User: The target is small ribosomal subunit protein bS6 from an Anaerolineae bacterium: MNEYELVFIIQPNADEARQAAVKERVAAYIAANGGEVTNMRDWGMRRLAYPIRKMSSGFYVITRFRLAPNAVAGLQRELRLNEDVLRGLIVRSDEVAAPAQ

The starting design is a 70-residue minibinder: GKSSEEAKELLASFFTLVDMAEETAGSKNAEIFKTLKNIAKEALENPKNREETAKSILEIMKKNGIYFIQ

Here is the predicted structure of the unmutated complex.
Amino acid sequence: MNEYELVFIIQPNADEARQAAVKERVAAYIAANGGEVTNMRDWGMRRLAYPIRKMSSGFYVITRFRLAPNAVAGLQRELRLNEDVLRGLIVRSDEVAAPAQ
Amino acid sequence: GKSSEEAKELLASFFTLVDMAEETAGSKNAEIFKTLKNIAKEALENPKNREETAKSILEIMKKNGIYFIQ
Repeated sequence: MNEYELVFIIQPNADEARQAAVKERVAAYIAANGGEVTNMRDWGMRRLAYPIRKMSSGFYVITRFRLAPNAVAGLQRELRLNEDVLRGLIVRSDEVAAPAQ
Repeated sequence: GKSSEEAKELLASFFTLVDMAEETAGSKNAEIFKTLKNIAKEALENPKNREETAKSILEIMKKNGIYFIQ
């Protein structure tokens, strides 16, 4: 298992239920593949420096998780196929001894 | 053109997402994030070769195990 961080942007027209559904699908995928979500935070609605699909804002979510490396591409695909997800980035985290906050 | 506008969107996404990842991850990728962020910013400010720059950023991300969701 490696530690990862996922930053993703939910399209601004998705209501709270649709936002929750995206977050639940991420958590469900990770759990189904033997991983663990260690933190999931909303950064909230933020302006985009440039429009994406003619939208000038988006709802940012930051997720930290453990997952087997061979399952990460599947998470990427899940998010790419989700019509409420504008963009995202998964990076490997080096947080072996994370700060208290 | 349309492909130039798509490249602009990708570059903006790279900058924003890498900037957030840099802030939140105590990452061994700090130098790569700084480099990618600067490359994206420069291409956004000076639009020559945006398509080639976006392609280059995607290749650098792939080489370094960074998964971009488009």

How does it sit on the target?

Expert: The binder's first helix lies across the target's sheet. Its Leu17 and Met20 cover a hydrophobic patch that includes target Val7, Ile9, Trp43, Tyr60 and Ile62, while its Glu9 and Ala12 meet the target loop running from Leu48 to Lys54. Near the binder's C-terminus, Tyr67 and Ile69 form a short strand that pairs with target Ile90 and Gly88 through backbone hydrogen bonds.

All structures and binding outcomes here come from computational prediction, not measurement. Each design is built on and compared with the baseline, the best binder so far.

User: What does Leu10Asp do?

Expert: Predicted affinity stays about level. Leu10, in the binder's first helix, has no steady target contact, and aspartate only grazes target Arg87, apparently too lightly for the opposite charges to matter. The baseline stays.

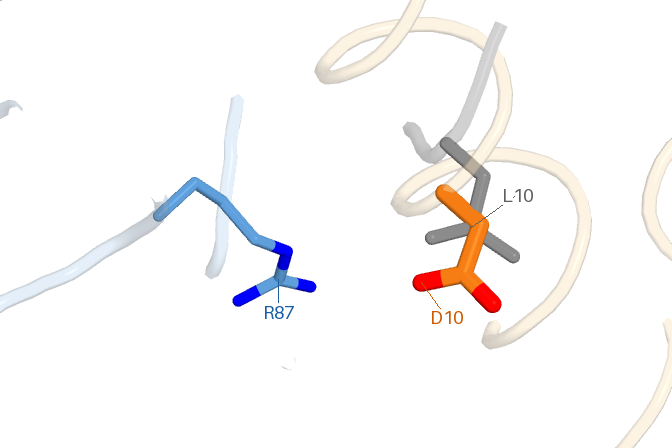
Leu10Asp near target Arg87, with the old side chain in gray, the new one in orange and target residues in blue. Each close-up shows one of several predicted models, with close polar atoms joined by dashes; the text goes by what most predictions agree on, which may be fewer bonds.

User: And Ile69Ser, in the binder's strand?

Expert: The modelled interaction gets much weaker. Isoleucine nestles among target Gln76, Leu79, Arg80, Gly88, Leu89 and Ile90, between a helix and the sheet. Serine keeps the backbone hydrogen bond to Gly88 but loses the other neighbors, suggesting that strand pairing needs support from a side chain filling this pocket.

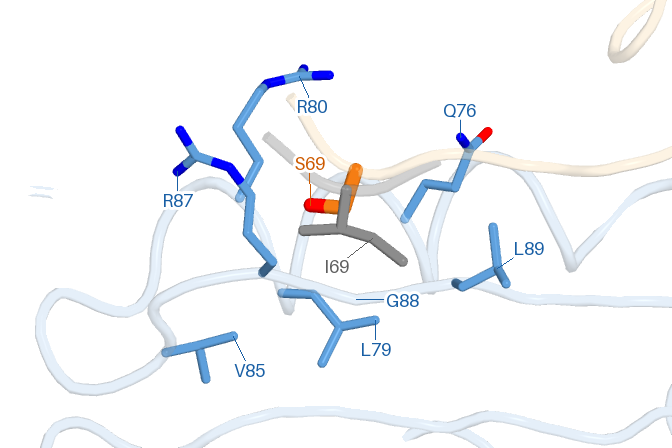
Ile69Ser with target Gln76, Leu79, Arg80 and Gly88.

User: What about Ile69Trp?

Expert: It comes out behind in the prediction. Tryptophan reaches all of isoleucine's neighbors and target Arg87 too, but the backbone hydrogen bond to Gly88 disappears. The bulky ring may fill the pocket at the expense of strand pairing.

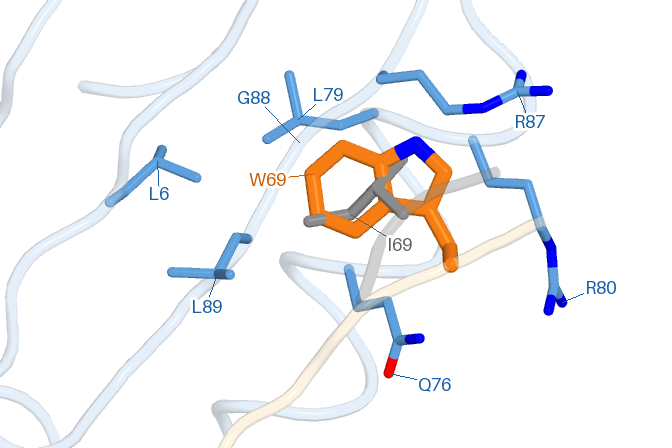
Ile69Trp with target Leu79, Arg80, Arg87 and Gly88.

User: How does Ile69Gln fare?

Expert: Predicted affinity falls sharply. Glutamine preserves the backbone bond and still meets target Gln76, Leu79 and Arg80, but loses Leu89 and Ile90. A polar amide is probably a poor match for this hydrophobic recess.

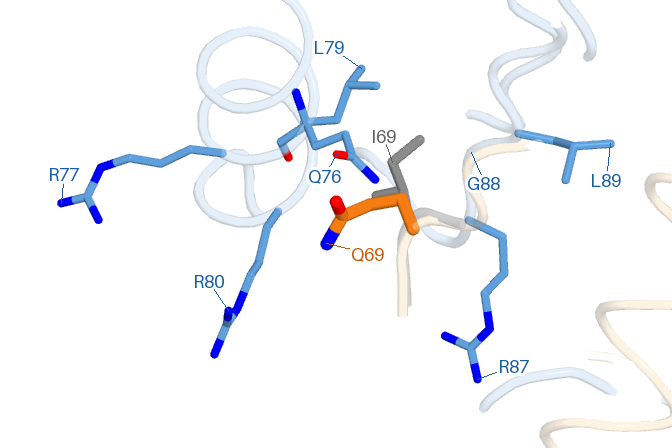
Ile69Gln with target Gln76, Leu79, Arg80 and Leu89.

User: What happens with Met61His?

Expert: This is expected to hurt. From the binder's third helix, methionine rests against target Leu89, which histidine only brushes. A rigid, more polar ring likely covers the leucine less well than a flexible nonpolar chain.

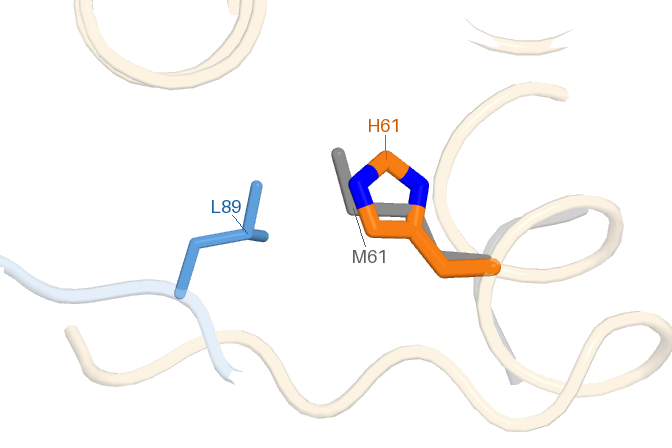
Met61His beside target Leu89.

User: And Ile69Tyr?

Expert: It comes out far behind in the prediction. The binder cannot be placed reliably, so there are no new contacts to interpret, and why tyrosine fares worse than the larger tryptophan is unclear. Ile69 stays.

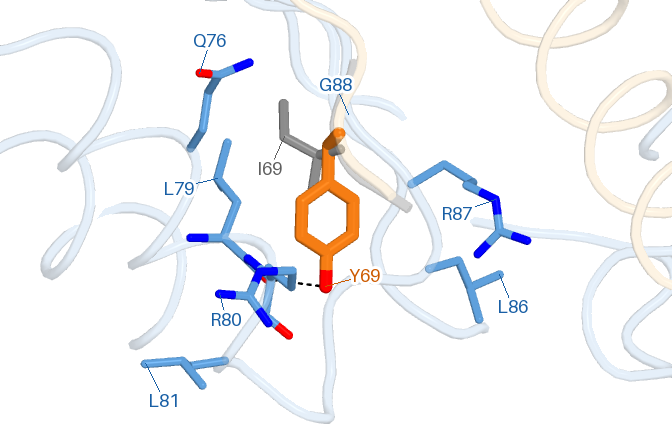
Ile69Tyr with target Gln76, Leu79, Arg80 and Gly88.

User: What does Gly26Pro + Phe68Tyr do?

Expert: The modelled interaction gets weaker. In the loop after the binder's first helix, position 26 trades a faint contact with target Asp94 for one with Ser93, and binder Lys28 no longer rests on Asp94. Tyr68 retains phenylalanine's contacts with target Gln76, Arg87 and Leu89. Proline might constrain the loop, but neither substitution can be blamed individually.

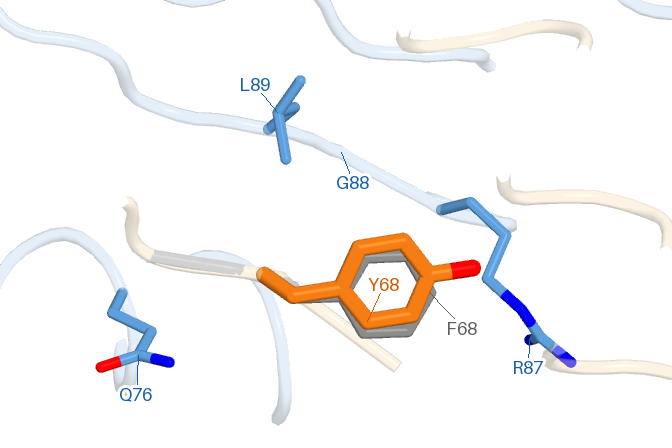
Phe68Tyr, one of the paired substitutions, with target Gln76, Arg87 and Leu89.

User: How about Glu9Asp?

Expert: Predicted affinity rises substantially. Like glutamate, aspartate touches target Ile52, hydrogen bonds to the Arg53 backbone and forms a salt bridge with Arg87, but it also sits snugly against Arg53. Binder Phe15 gains contact with target Tyr50, although binder Thr16 loses Tyr60. The shorter acid may seat the helix better against the target loop. This design becomes the baseline.

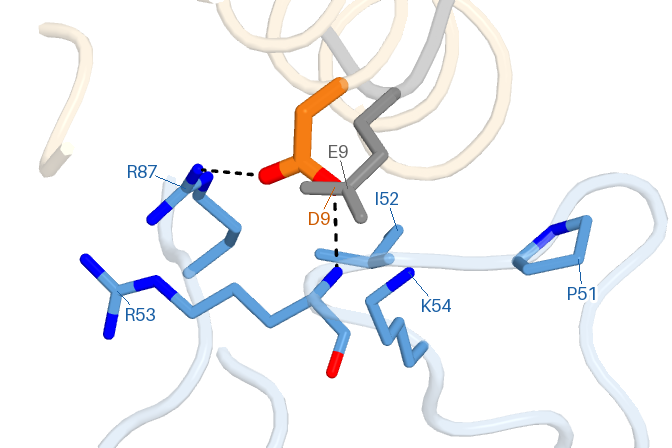
Glu9Asp with target Ile52, Arg53 and Arg87.

User: What about Thr24Leu?

Expert: The design comes out behind in the prediction. At the end of the binder's first helix, both side chains touch target Trp43 and Ile62, but only threonine hydrogen bonds to target Glu5. Leucine seems to give up that bond without finding new partners.

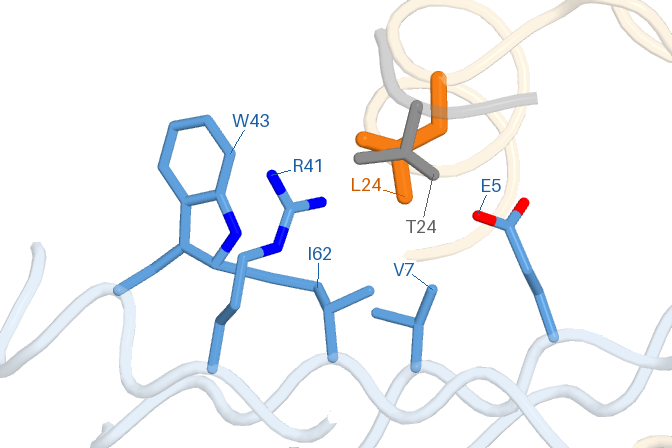
Thr24Leu with target Glu5, Trp43 and Ile62.

User: And Ser3Ala?

Expert: The modelled interaction is essentially unchanged. Neither residue makes steady target contact from the start of the binder's first helix, so the baseline keeps serine.

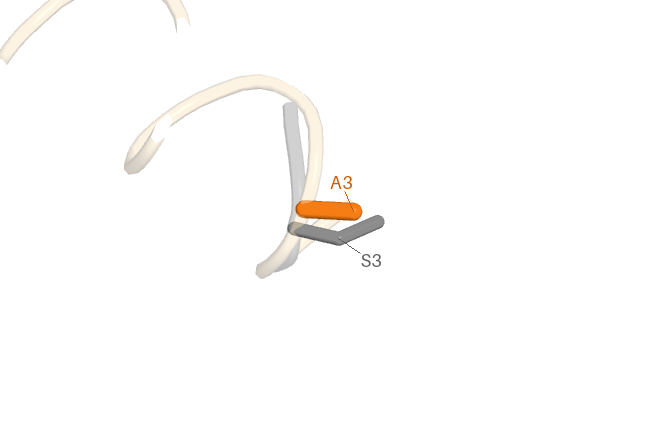
Ser3Ala, with no target residue close enough to be drawn.

User: What does Met20Val do?

Expert: It is expected to help. Valine keeps target Val7, Trp43 and Tyr60 while giving up methionine's reach to Ile9 and Ile62. Meanwhile, binder Thr16 regains target Tyr60 and binder Leu17 picks up Val7. A compact side chain may let the neighboring helix residues settle onto the sheet. Val20 joins Asp9 in the baseline.

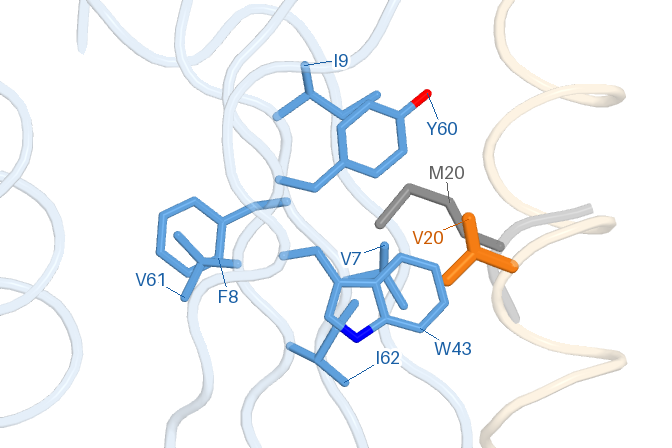
Met20Val with target Val7, Ile9, Trp43, Tyr60 and Ile62.

User: How does Ile66Pro fare?

Expert: Predicted affinity falls steeply. Just before the binder's strand, isoleucine lies against target Leu89 and Val91, whereas proline only skims Leu89 and Ile90. Hydrophobic cover is lost, and proline's restricted backbone may also distort the approach to the strand.

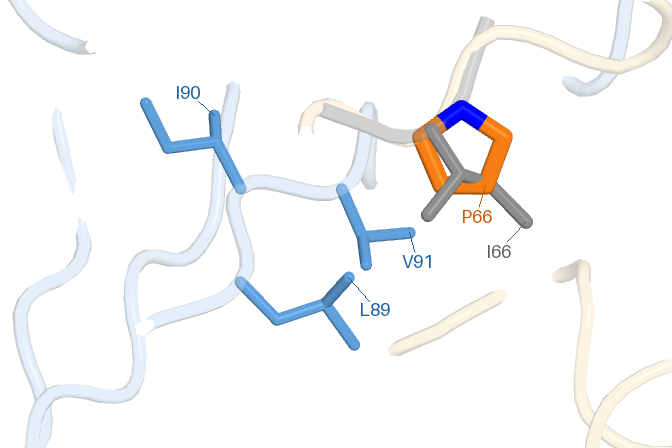
Ile66Pro with target Leu89, Ile90 and Val91.

User: What happens with Thr16Asn + Ala25Phe?

Expert: The pair comes out ahead in the prediction. In the first helix, Thr16 simply rests on target Tyr60. Asparagine reaches target Leu48 and Ile52, hydrogen bonds to the backbones of Ala49 and Tyr50, and bonds to Tyr60 through its own backbone. An amide suits such exposed loop backbone.

In the binder's loop, Ala25 makes only glancing contacts, while phenylalanine spreads over target Glu5, Leu6, Val7, Ile62 and Val91, a largely nonpolar surface. The hydrogen bond to target Glu5 now comes from the backbone of binder Gly26 instead of Thr24. Either substitution or both could supply the gain, and both enter the baseline.

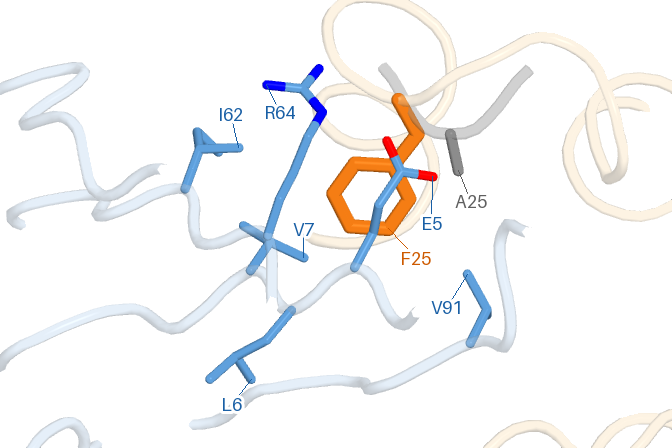
Ala25Phe, one of the paired substitutions, with target Glu5, Leu6, Val7, Ile62 and Val91.

User: And Phe68Met?

Expert: The modelled interaction gets weaker. Phe68 lies against target Arg87 and hydrogen bonds to Gln76 through its backbone. Methionine loses both and only lightly meets Gly88 and Leu89. The flat ring probably helps hold the binder's strand in position.

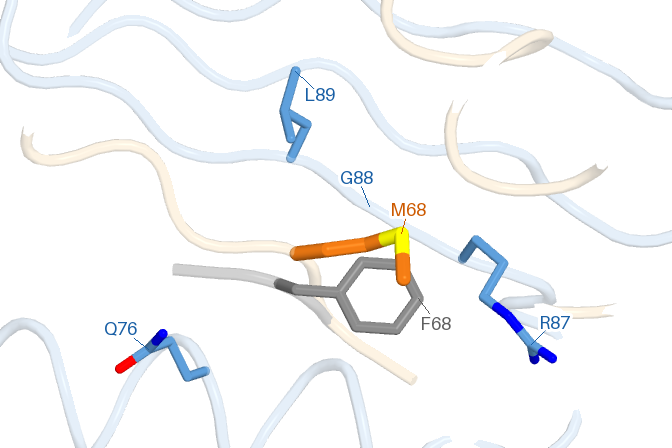
Phe68Met with target Gln76, Arg87, Gly88 and Leu89.

User: What about Phe25His + Leu44Phe?

Expert: Predicted affinity falls. Histidine keeps target Val91 but leaves the rest of phenylalanine's patch, instead touching Ser93 and hydrogen bonding to the Arg92 backbone. Position 44, in the binder's second helix, contacts target Tyr50 either way. Lost cover on the sheet is a plausible cause, though the two effects cannot be separated.

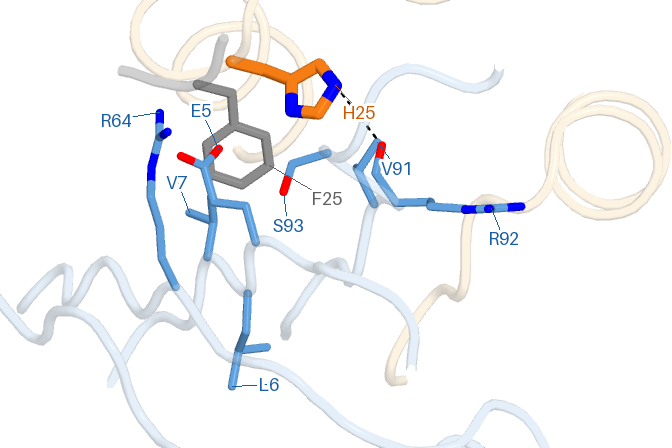
Phe25His, one of the paired substitutions, with target Val91, Arg92 and Ser93.

User: How does Phe25Tyr do?

Expert: It is expected to hurt considerably. Tyrosine keeps target Glu5, Val7 and Val91 and hydrogen bonds to the Glu5 backbone, but loses Leu6 and Ile62. Binder Gly26 also loses its bond to Glu5. Accommodating the hydroxyl may shift the ring and its loop, although these changes hardly explain so large a drop.

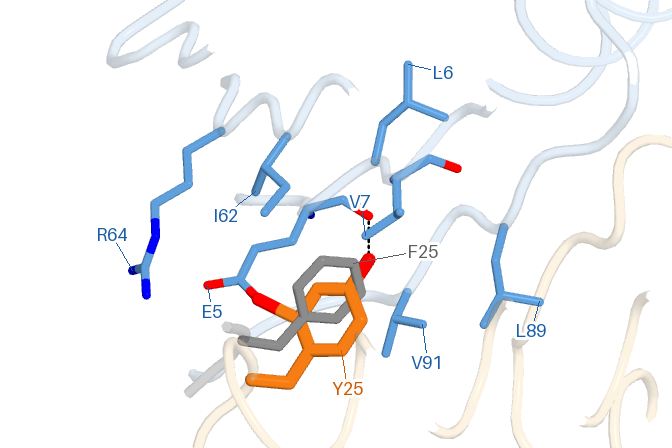
Phe25Tyr with target Glu5, Leu6, Val7, Ile62 and Val91.

User: And Phe25Leu + Leu44Met?

Expert: This design comes out behind in the prediction. Leucine retains only target Glu5 and Val91 from phenylalanine's patch, while Met44 meets target Tyr50 as leucine does. The smaller side chain at 25 may cover too little, but Met44 could contribute as well. The baseline stays.

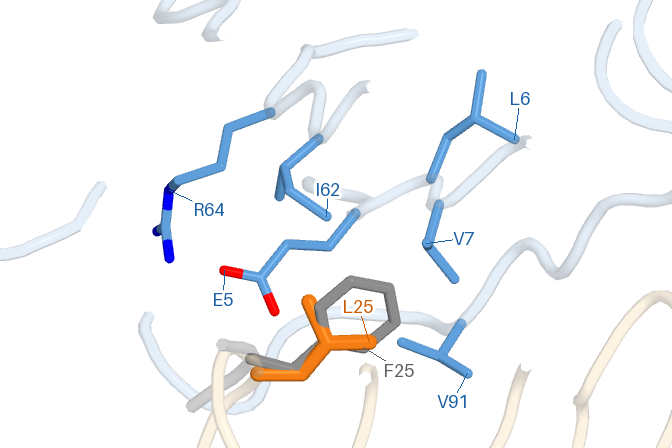
Phe25Leu, one of the paired substitutions, with target Glu5, Val7, Ile62 and Val91.

User: Which design is best overall?

Expert: The one carrying Glu9Asp + Thr16Asn + Met20Val + Ala25Phe, which comes out far ahead of the start in the prediction and has a confidently modelled interface: GKSSEEAKDLLASFFNLVDVAEETFGSKNAEIFKTLKNIAKEALENPKNREETAKSILEIMKKNGIYFIQ

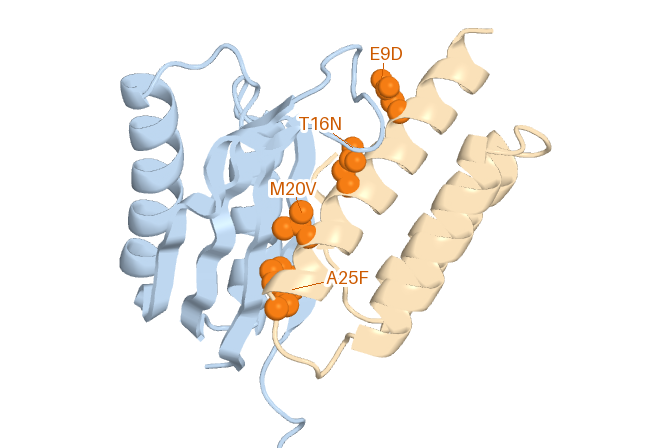
The final complex, with the target in pale blue, the binder in pale orange and side chains that differ from the start as orange spheres.

User: What does this target want from a binder?

Expert: The predictions favor a helix across the sheet and a short strand paired with target Gly88 and Ile90. Along that helix, they prefer a short acid at 9 beside target Arg53, compact valine at 20 near target Tyr60, and threonine over leucine at 24. Asn16, bonding to the target's loop backbone, and Phe25, covering target Val7, Ile62 and Val91, are favored as a pair. Binder Ser13 and Leu17 hold target Arg87 and the sheet respectively, though no alternatives are tested there.

In and around the strand, the predictions favor nonpolar side chains that fit: Ile69 in the pocket by target Leu79, Phe68 against target Arg87, and Ile66 over target Leu89 and Val91, with methionine preferred to histidine at 61. They argue against polar or bulky aromatic residues at 69, proline at 66, and a hydroxyl on the ring at 25. The substitutions at 3 and 10, which have little or no target contact, make no appreciable predicted difference.